A phenylalanine on one of the target's helices stands out in this binding site, with three hydrophobic side chains of the starting nanobody gathered around its ring. The target is a polymerase nucleotidyl transferase domain-containing protein from Bacillales, possibly a single domain of it.

Target sequence: MEPEHIDFFIFGSYLYSVNPNDVDLIVIYDSHIYNGTNIFYECFKLINLIEETLGLPVDVTYLSIDEEIETQFVKIVEAKSINDIFNIGINHCK

Starting nanobody (VHH): QVQLVESGGGLVQAGGSLRLSCAASGFTVSDYLMAWFRRAPGKEREFVAAITRRSGSTYYTDSVKGRFTISRDHAKNTVSLQMNSLRPEDTAVYYCARFPGPYDYGEGGPEIYWGQGTRVTVSA

Predicted starting complex, target first:
Amino acid sequence: MEPEHIDFFIFGSYLYSVNPNDVDLIVIYDSHIYNGTNIFYECFKLINLIEETLGLPVDVTYLSIDEEIETQFVKIVEAKSINDIFNIGINHCK
Amino acid sequence: QVQLVESGGGLVQAGGSLRLSCAASGFTVSDYLMAWFRRAPGKEREFVAAITRRSGSTYYTDSVKGRFTISRDHAKNTVSLQMNSLRPEDTAVYYCARFPGPYDYGEGGPEIYWGQGTRVTVSA
Repeated sequence: MEPEHIDFFIFGSYLYSVNPNDVDLIVIYDSHIYNGTNIFYECFKLINLIEETLGLPVDVTYLSIDEEIETQFVKIVEAKSINDIFNIGINHCK
Repeated sequence: QVQLVESGGGLVQAGGSLRLSCAASGFTVSDYLMAWFRRAPGKEREFVAAITRRSGSTYYTDSVKGRFTISRDHAKNTVSLQMNSLRPEDTAVYYCARFPGPYDYGEGGPEIYWGQGTRVTVSA
């Protein structure tokens, strides 16, 4: 379950390479609810779970919603929501 | 304190080249995702190029692919943008940016840090 008002996206070689070396993660947060310090602690467990689940180190970039609107970075790097990533390749035999 | 200072802008004829440099202080450039943005007259700031922290993978907006190269120099603590085959539509103020990353614990919020910009003018 993702924390409220925080969105997670993956971009880069994990999406487009056969043998990626890391996971490039974008964390987009609502700056009316979180600040830069507490957003790190809110995401720490989930980031660790992503590393454990994917078996790759995670390279994290944090953006407030306003900073994402200004930069359009998610669109530019063609990032995909982590929910879309976890739905791809899910093993239904569990 | 975090500072980003761009240099290398100027006037150049179409087809020419320029190399922009972004000198960073207060942090190590290889610890952050670094990017270049530009603002053309009468337009909003737009993404140009980025280089990722861990792998050094690069990303470019479509209009500059194959012409521009982003790089970093660990010894000088700089990020550079090599701009070749310049066109009049590349005329803009170019800004260096540091995106937030996992190294921003406990020092206020992560935020994008912007340089003051360097002007590039490409004449026909």

Numbering runs sequentially along each chain and follows no antibody scheme. That phenylalanine is target F73, and the site also takes in a strand from V58 to L63 and a helical patch around F40. All structures and binding effects here are computed, and however plausible, none has been measured. Each candidate makes one mutation in the binder.

## Candidate 1: P100->G

The P100->G variant is predicted to engage the target far more strongly than the starting design. In CDR3, proline rests against target Y62, whereas glycine forms a backbone-to-backbone hydrogen bond with it. Glycine has the amide hydrogen and flexibility that proline lacks, which probably lets the loop pair with the target strand. The mutation is carried forward.

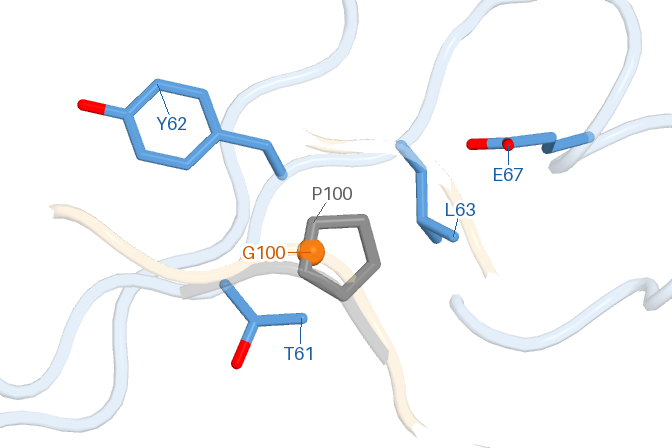
P100->G near target T61, Y62, L63 and E67, with the old side chain gray, the new one orange and target residues blue. Dashes in these pictures mark polar contacts in a single prediction; the description keeps to bonds found in a majority of the models.

## Candidate 2: P110->A

With P110->A, the modelled interface binds about as well as that of the best design so far. This CDR3 proline touches target Y29, I39, F40 and Y62, with a backbone hydrogen bond to Y29. Alanine gives up that bond and I39 but bonds to the backbone of target G36, while binder F99 gains target T71. The exchange appears even, and proline stays.

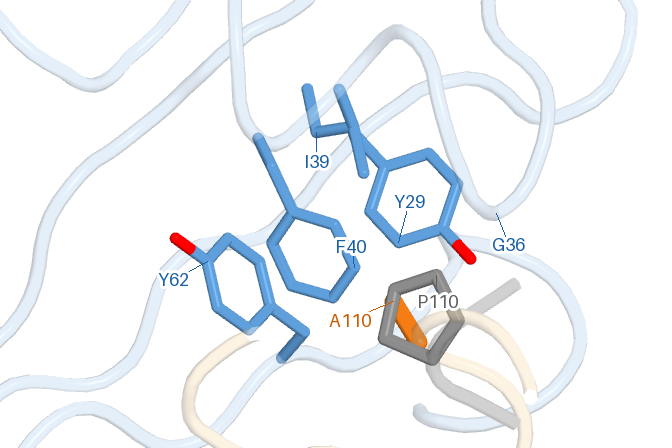
P110->A beside target Y29, G36, I39, F40 and Y62.

## Candidate 3: L33->S

Predicted affinity for L33->S is far lower than for the best design so far. The CDR1 leucine lies against target T61 and F73, while serine only grazes T61. A small polar group probably leaves the F73 ring poorly covered, so leucine is retained.

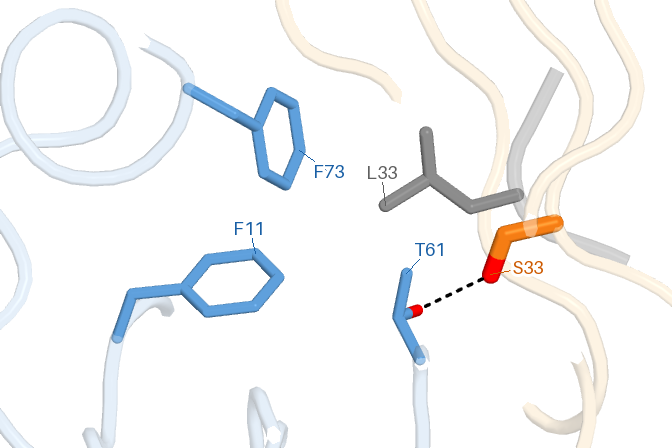
L33->S with target F11, T61 and F73.

## Candidate 4: S55->R

S55->R is predicted to leave binding essentially unchanged. The CDR2 serine hardly reaches target D22, and the longer arginine contacts target N21. Meanwhile, binder R54 loses its contact with target P57 and its backbone hydrogen bond to D59, which may cancel any gain. The mutation is not adopted.

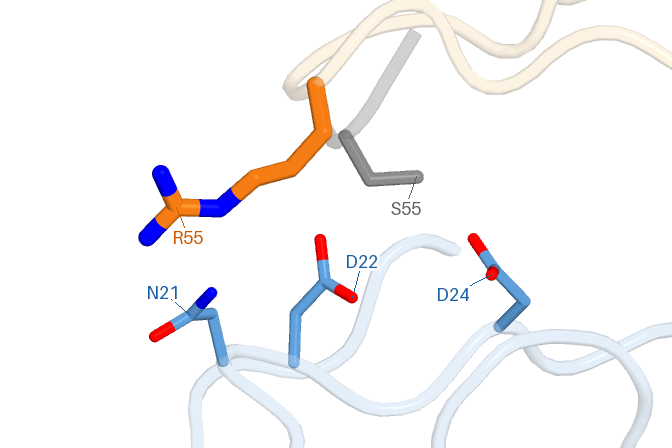
S55->R near target N21, D22 and D24.

## Candidate 5: I112->N

Carrying I112->N, the nanobody is expected to be a far weaker binder than the best design so far. The CDR3 isoleucine sits against target L63 and E67 and makes a backbone hydrogen bond to E67. The asparagine variant cannot be placed reliably on the target, so lost hydrophobic packing is only a possible explanation. Isoleucine stays.

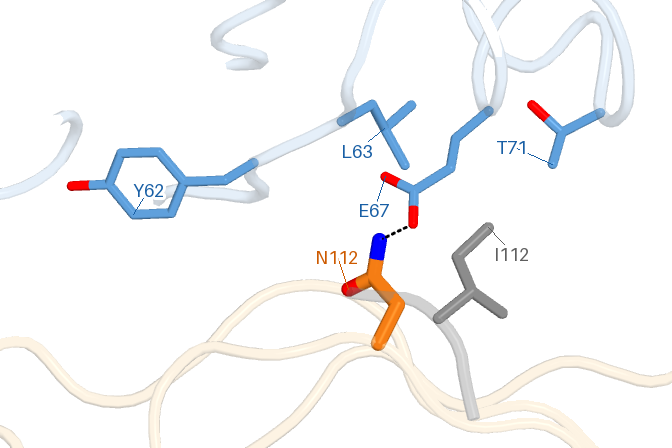
I112->N with target Y62, L63, E67 and T71.

## Candidate 6: F99->Y

The F99->Y variant is computed to engage the target less strongly than the best design so far. Either ring at this CDR3 position contacts target T61, L63 and F73, but with tyrosine, binder F47 loses F73. The added hydroxyl may unsettle this largely hydrophobic cluster, and phenylalanine is kept.

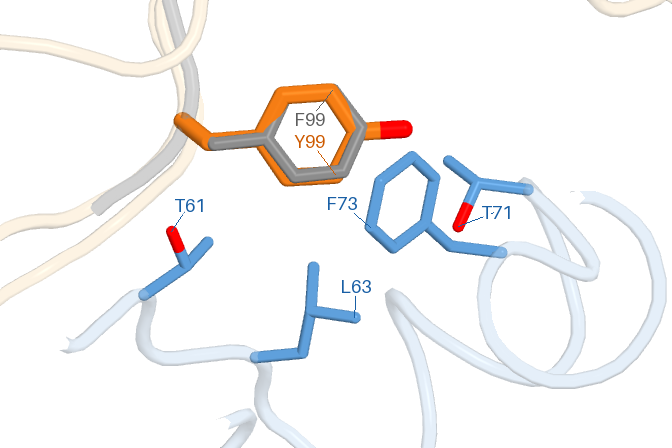
F99->Y among target T61, L63, T71 and F73.

## Candidate 7: G101->K

For G101->K, the modelled interface binds worse. Glycine in CDR3 only brushes target F40, V60 and Y62, and lysine only the last two. Nearby, binder P102 gains target V60 and Y62 and binder P110 gains G36, but binder Y105 and P110 both lose F40. Lysine may shift the loop away from that aromatic residue, and it is not adopted.

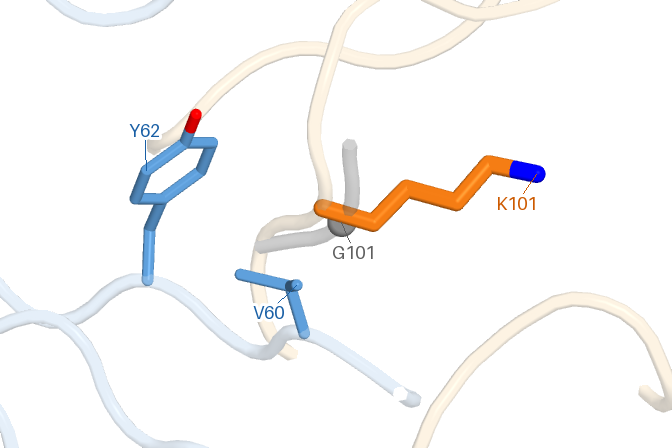
G101->K near target V60 and Y62.

## Candidate 8: F99->M

F99->M has lower predicted affinity than the best design so far. Methionine keeps target F73 but loses T61 and L63, and other CDR3 contacts rearrange. Taken with the tyrosine result, this suggests that the position suits a flat, wholly nonpolar ring. Phenylalanine remains.

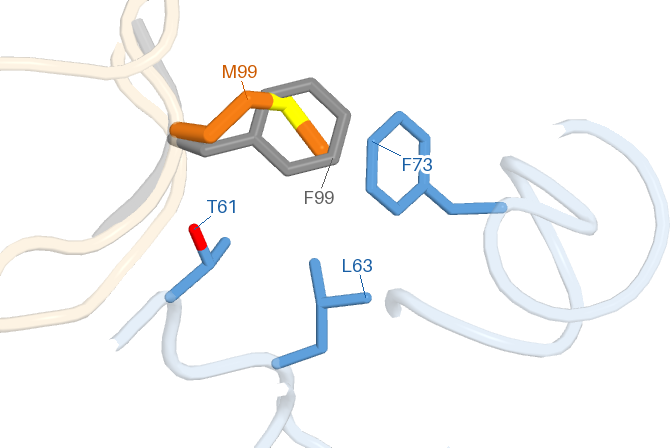
F99->M with target T61, L63 and F73.

## Candidate 9: Y59->F

Y59->F is predicted to have little effect on binding. Both CDR2 side chains lie against target F11 and V77, so the ring appears to supply the contact with little help from the hydroxyl. The design keeps tyrosine.

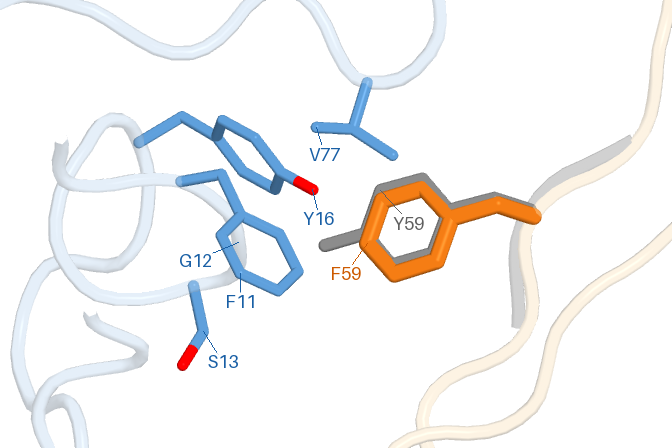
Y59->F beside target F11, G12, S13, Y16 and V77.

## Candidate 10: R53->E

Carrying R53->E, the nanobody is expected to be a stronger binder than the best design so far. The CDR2 arginine forms a salt bridge with target D59. Glutamate still touches D59 and adds a hydrogen bond to target T61, while binder P102 gains target Y62.

It also puts a negative charge close to target D24 and D59, which would ordinarily be unfavorable. The new contacts may outweigh that cost, though they do not fully explain the result. The mutation is carried forward alongside G100.

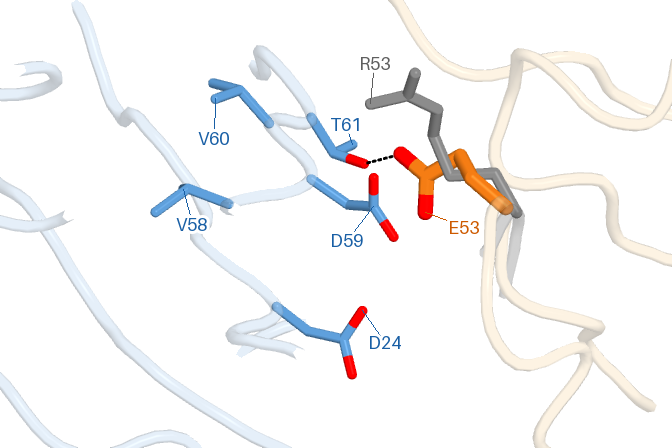
R53->E near target D24, V58, D59, V60 and T61.

## Candidate 11: P110->N

The P110->N variant is predicted to engage the target less strongly than the best design so far. Asparagine keeps target Y62 and hydrogen-bonds to the G36 backbone, but loses Y29, I39 and F40. Binder R54 also loses its backbone bond to target D59. A polar amide seems a poor match for this hydrophobic patch, and proline stays.

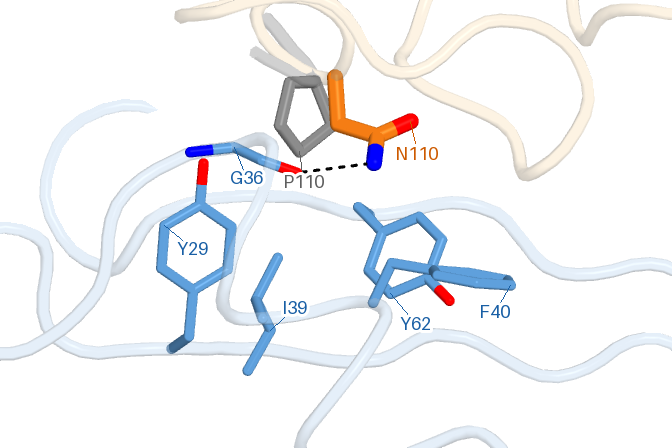
P110->N with target Y29, G36, I39, F40 and Y62.

## Candidate 12: P110->L

For P110->L, the modelled interface binds much as before. Leucine keeps contact with target Y29, I39 and Y62 and adds N35 and G36, giving up F40 and the hydrogen bond to Y29. Binder Y105 gains target I39 and a hydrogen bond to Y62. With alanine also tolerated, nonpolar character seems to matter more here than size. Leucine is not adopted.

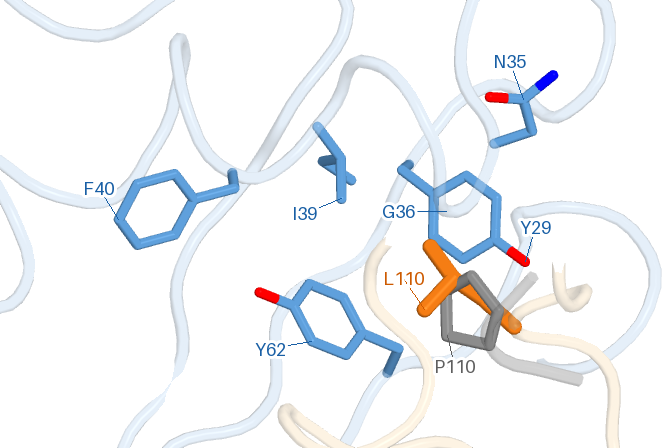
P110->L among target Y29, N35, G36, I39, F40 and Y62.

## Candidate 13: E111->A

Computed affinity for E111->A is far lower than for the best design so far. The CDR3 glutamate scarcely meets target E67, whereas alanine contacts Y29, Y62 and L63 and makes a backbone hydrogen bond to E67. Elsewhere, binder E53 and P110 lose their hydrogen bonds to target T61 and Y29, and binder P102 leaves Y62. Glutamate may support the loop's shape, but the contacts do not explain so large a drop. E111 is retained.

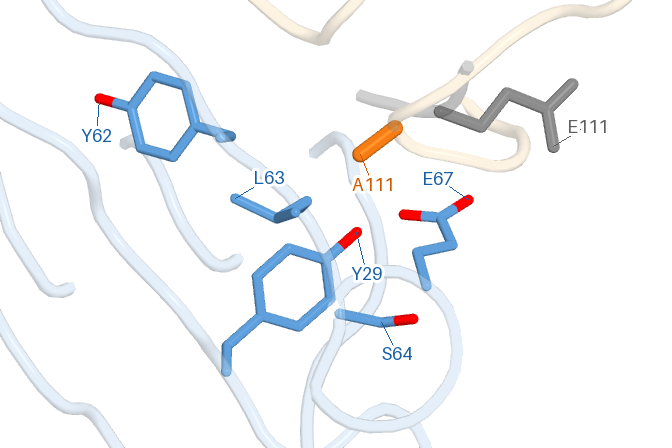
E111->A near target Y29, Y62, L63, S64 and E67.

## Candidate 14: Y105->G

Y105->G is predicted to strengthen binding. The CDR3 tyrosine rests on target F40, while glycine makes no lasting contact. Binder Y103 now settles against target T37 and F40, although binder P102 loses Y62 and P110 loses its backbone bond to Y29. Removing the bulky ring may let the loop cover F40 more comfortably with Y103. The mutation is carried forward with E53 and G100.

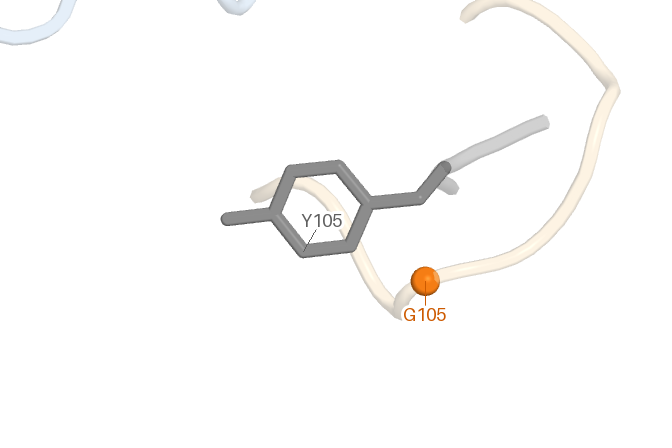
Y105->G, with the old binder laid onto the new pose and no target residue close enough to be drawn.

## Candidate 15: E53->R

With the reversal E53->R, the nanobody is expected to be a weaker binder than the best design so far. Arginine restores the salt bridge to target D59 and removes the like-charge pairing, but forfeits the hydrogen bond to T61. The preference for glutamate thus holds in a second background, perhaps because of that bond. E53 stays.

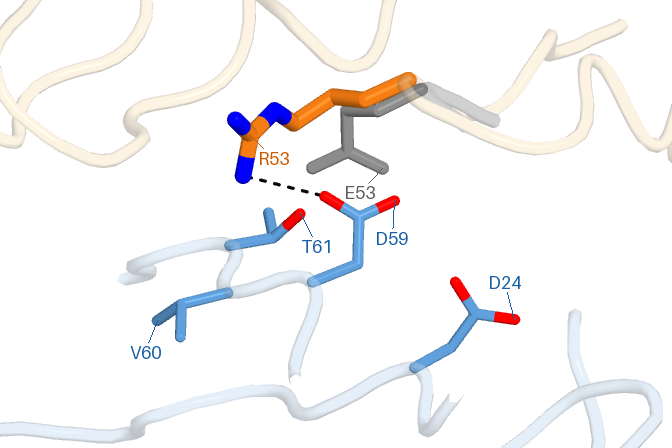
E53->R beside target D24, D59, V60 and T61.

## Candidate 16: P102->Y

The P102->Y variant is computed to engage the target about as strongly as the best design so far. The CDR3 proline touches target V60, while tyrosine finds no stable partner, and binder P110 gains target G36. The V60 contact therefore seems dispensable, though proline is kept.

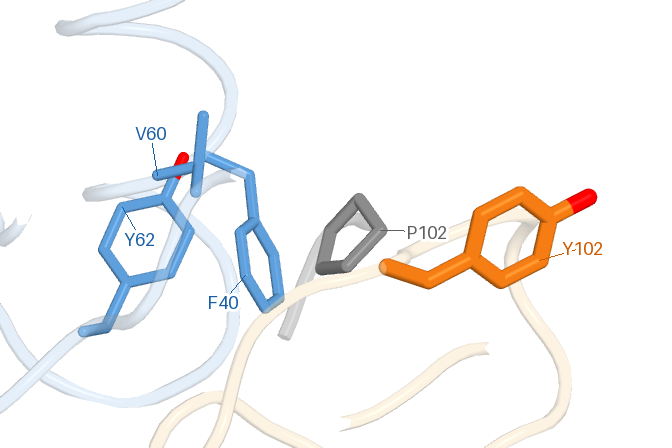
P102->Y with target F40, V60 and Y62.

## Candidate 17: Y103->L

For Y103->L, the modelled interface binds about equally well. The CDR3 tyrosine covers target T37 and F40, whereas leucine covers F40 and Y41. Either an aromatic or an aliphatic group appears able to shield this helical patch. Tyrosine remains.

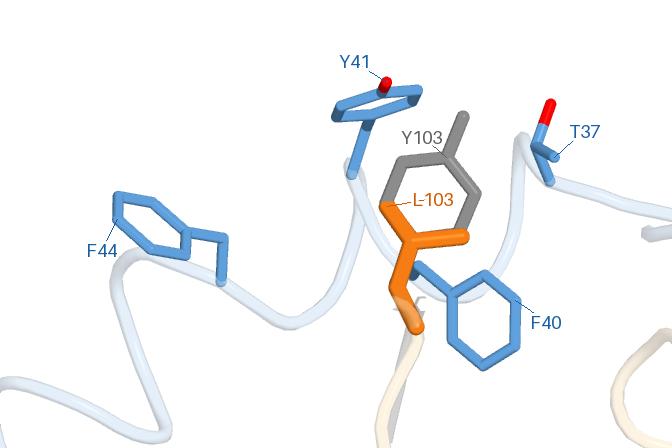
Y103->L near target T37, F40, Y41 and F44.

## Candidate 18: G108->A

Predicted affinity for G108->A is similar to that of the best design so far. This CDR3 glycine only skims target G36, T37 and F40, and alanine stays just as peripheral. Binder Y103 gains packing and a hydrogen bond with target Y41, without evident benefit. The mutation is not adopted.

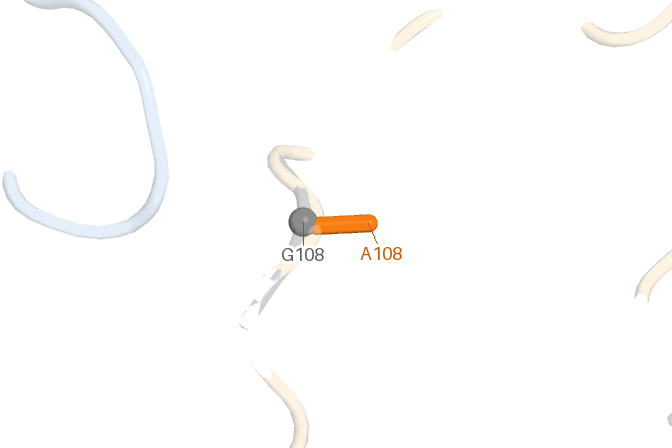
G108->A, with no target residue near enough to be drawn.

## The final design

The best design overall is candidate 14, which combines R53->E, P100->G and Y105->G. It is predicted to bind far better than the starting nanobody, and its interface is modelled with confidence.

Final sequence: QVQLVESGGGLVQAGGSLRLSCAASGFTVSDYLMAWFRRAPGKEREFVAAITERSGSTYYTDSVKGRFTISRDHAKNTVSLQMNSLRPEDTAVYYCARFGGPYDGGEGGPEIYWGQGTRVTVSA

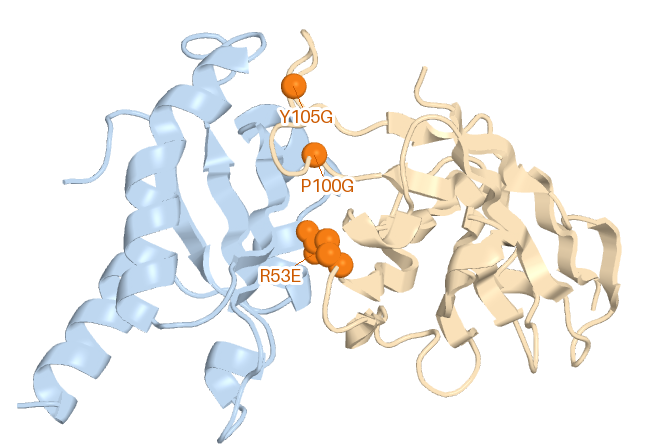
The whole final complex, with the target pale blue, the binder pale orange and the side chains that differ from the start as orange spheres.

## What this target wants from a binder

The predictions favor hydrophobic cover over target F73, T61 and L63. The binder supplies it with leucine at 33, phenylalanine at 99 and isoleucine at 112, and every replacement tried at these positions fares worse. In the framework, F47 joins the cluster, F37 and W114 meet target T71, and R45 forms a salt bridge with target E70, although none of these is tested by mutation.

Along the target strand, the predictions favor hydrogen bonding: glycine at binder 100 to pair with the Y62 backbone, and glutamate at binder 53 to reach T61 despite the nearby aspartates. Binder R54 provides a salt bridge to target D59 in the final model.

Around target F40, they favor a nonpolar residue at binder 110, tyrosine or leucine at 103, and glycine over tyrosine at 105. Against target F11 and V77, either tyrosine or phenylalanine serves at binder 59. Binder positions 55, 102 and 108 tolerate the one substitution tried at each.

The changes to avoid, on these predictions, are polar groups at binder 33, 99, 110 and 112, methionine at 99, proline at 100, lysine at 101 and alanine at 111. The last two suggest that a CDR3 residue with almost no target contact can still matter, probably by positioning its neighbors.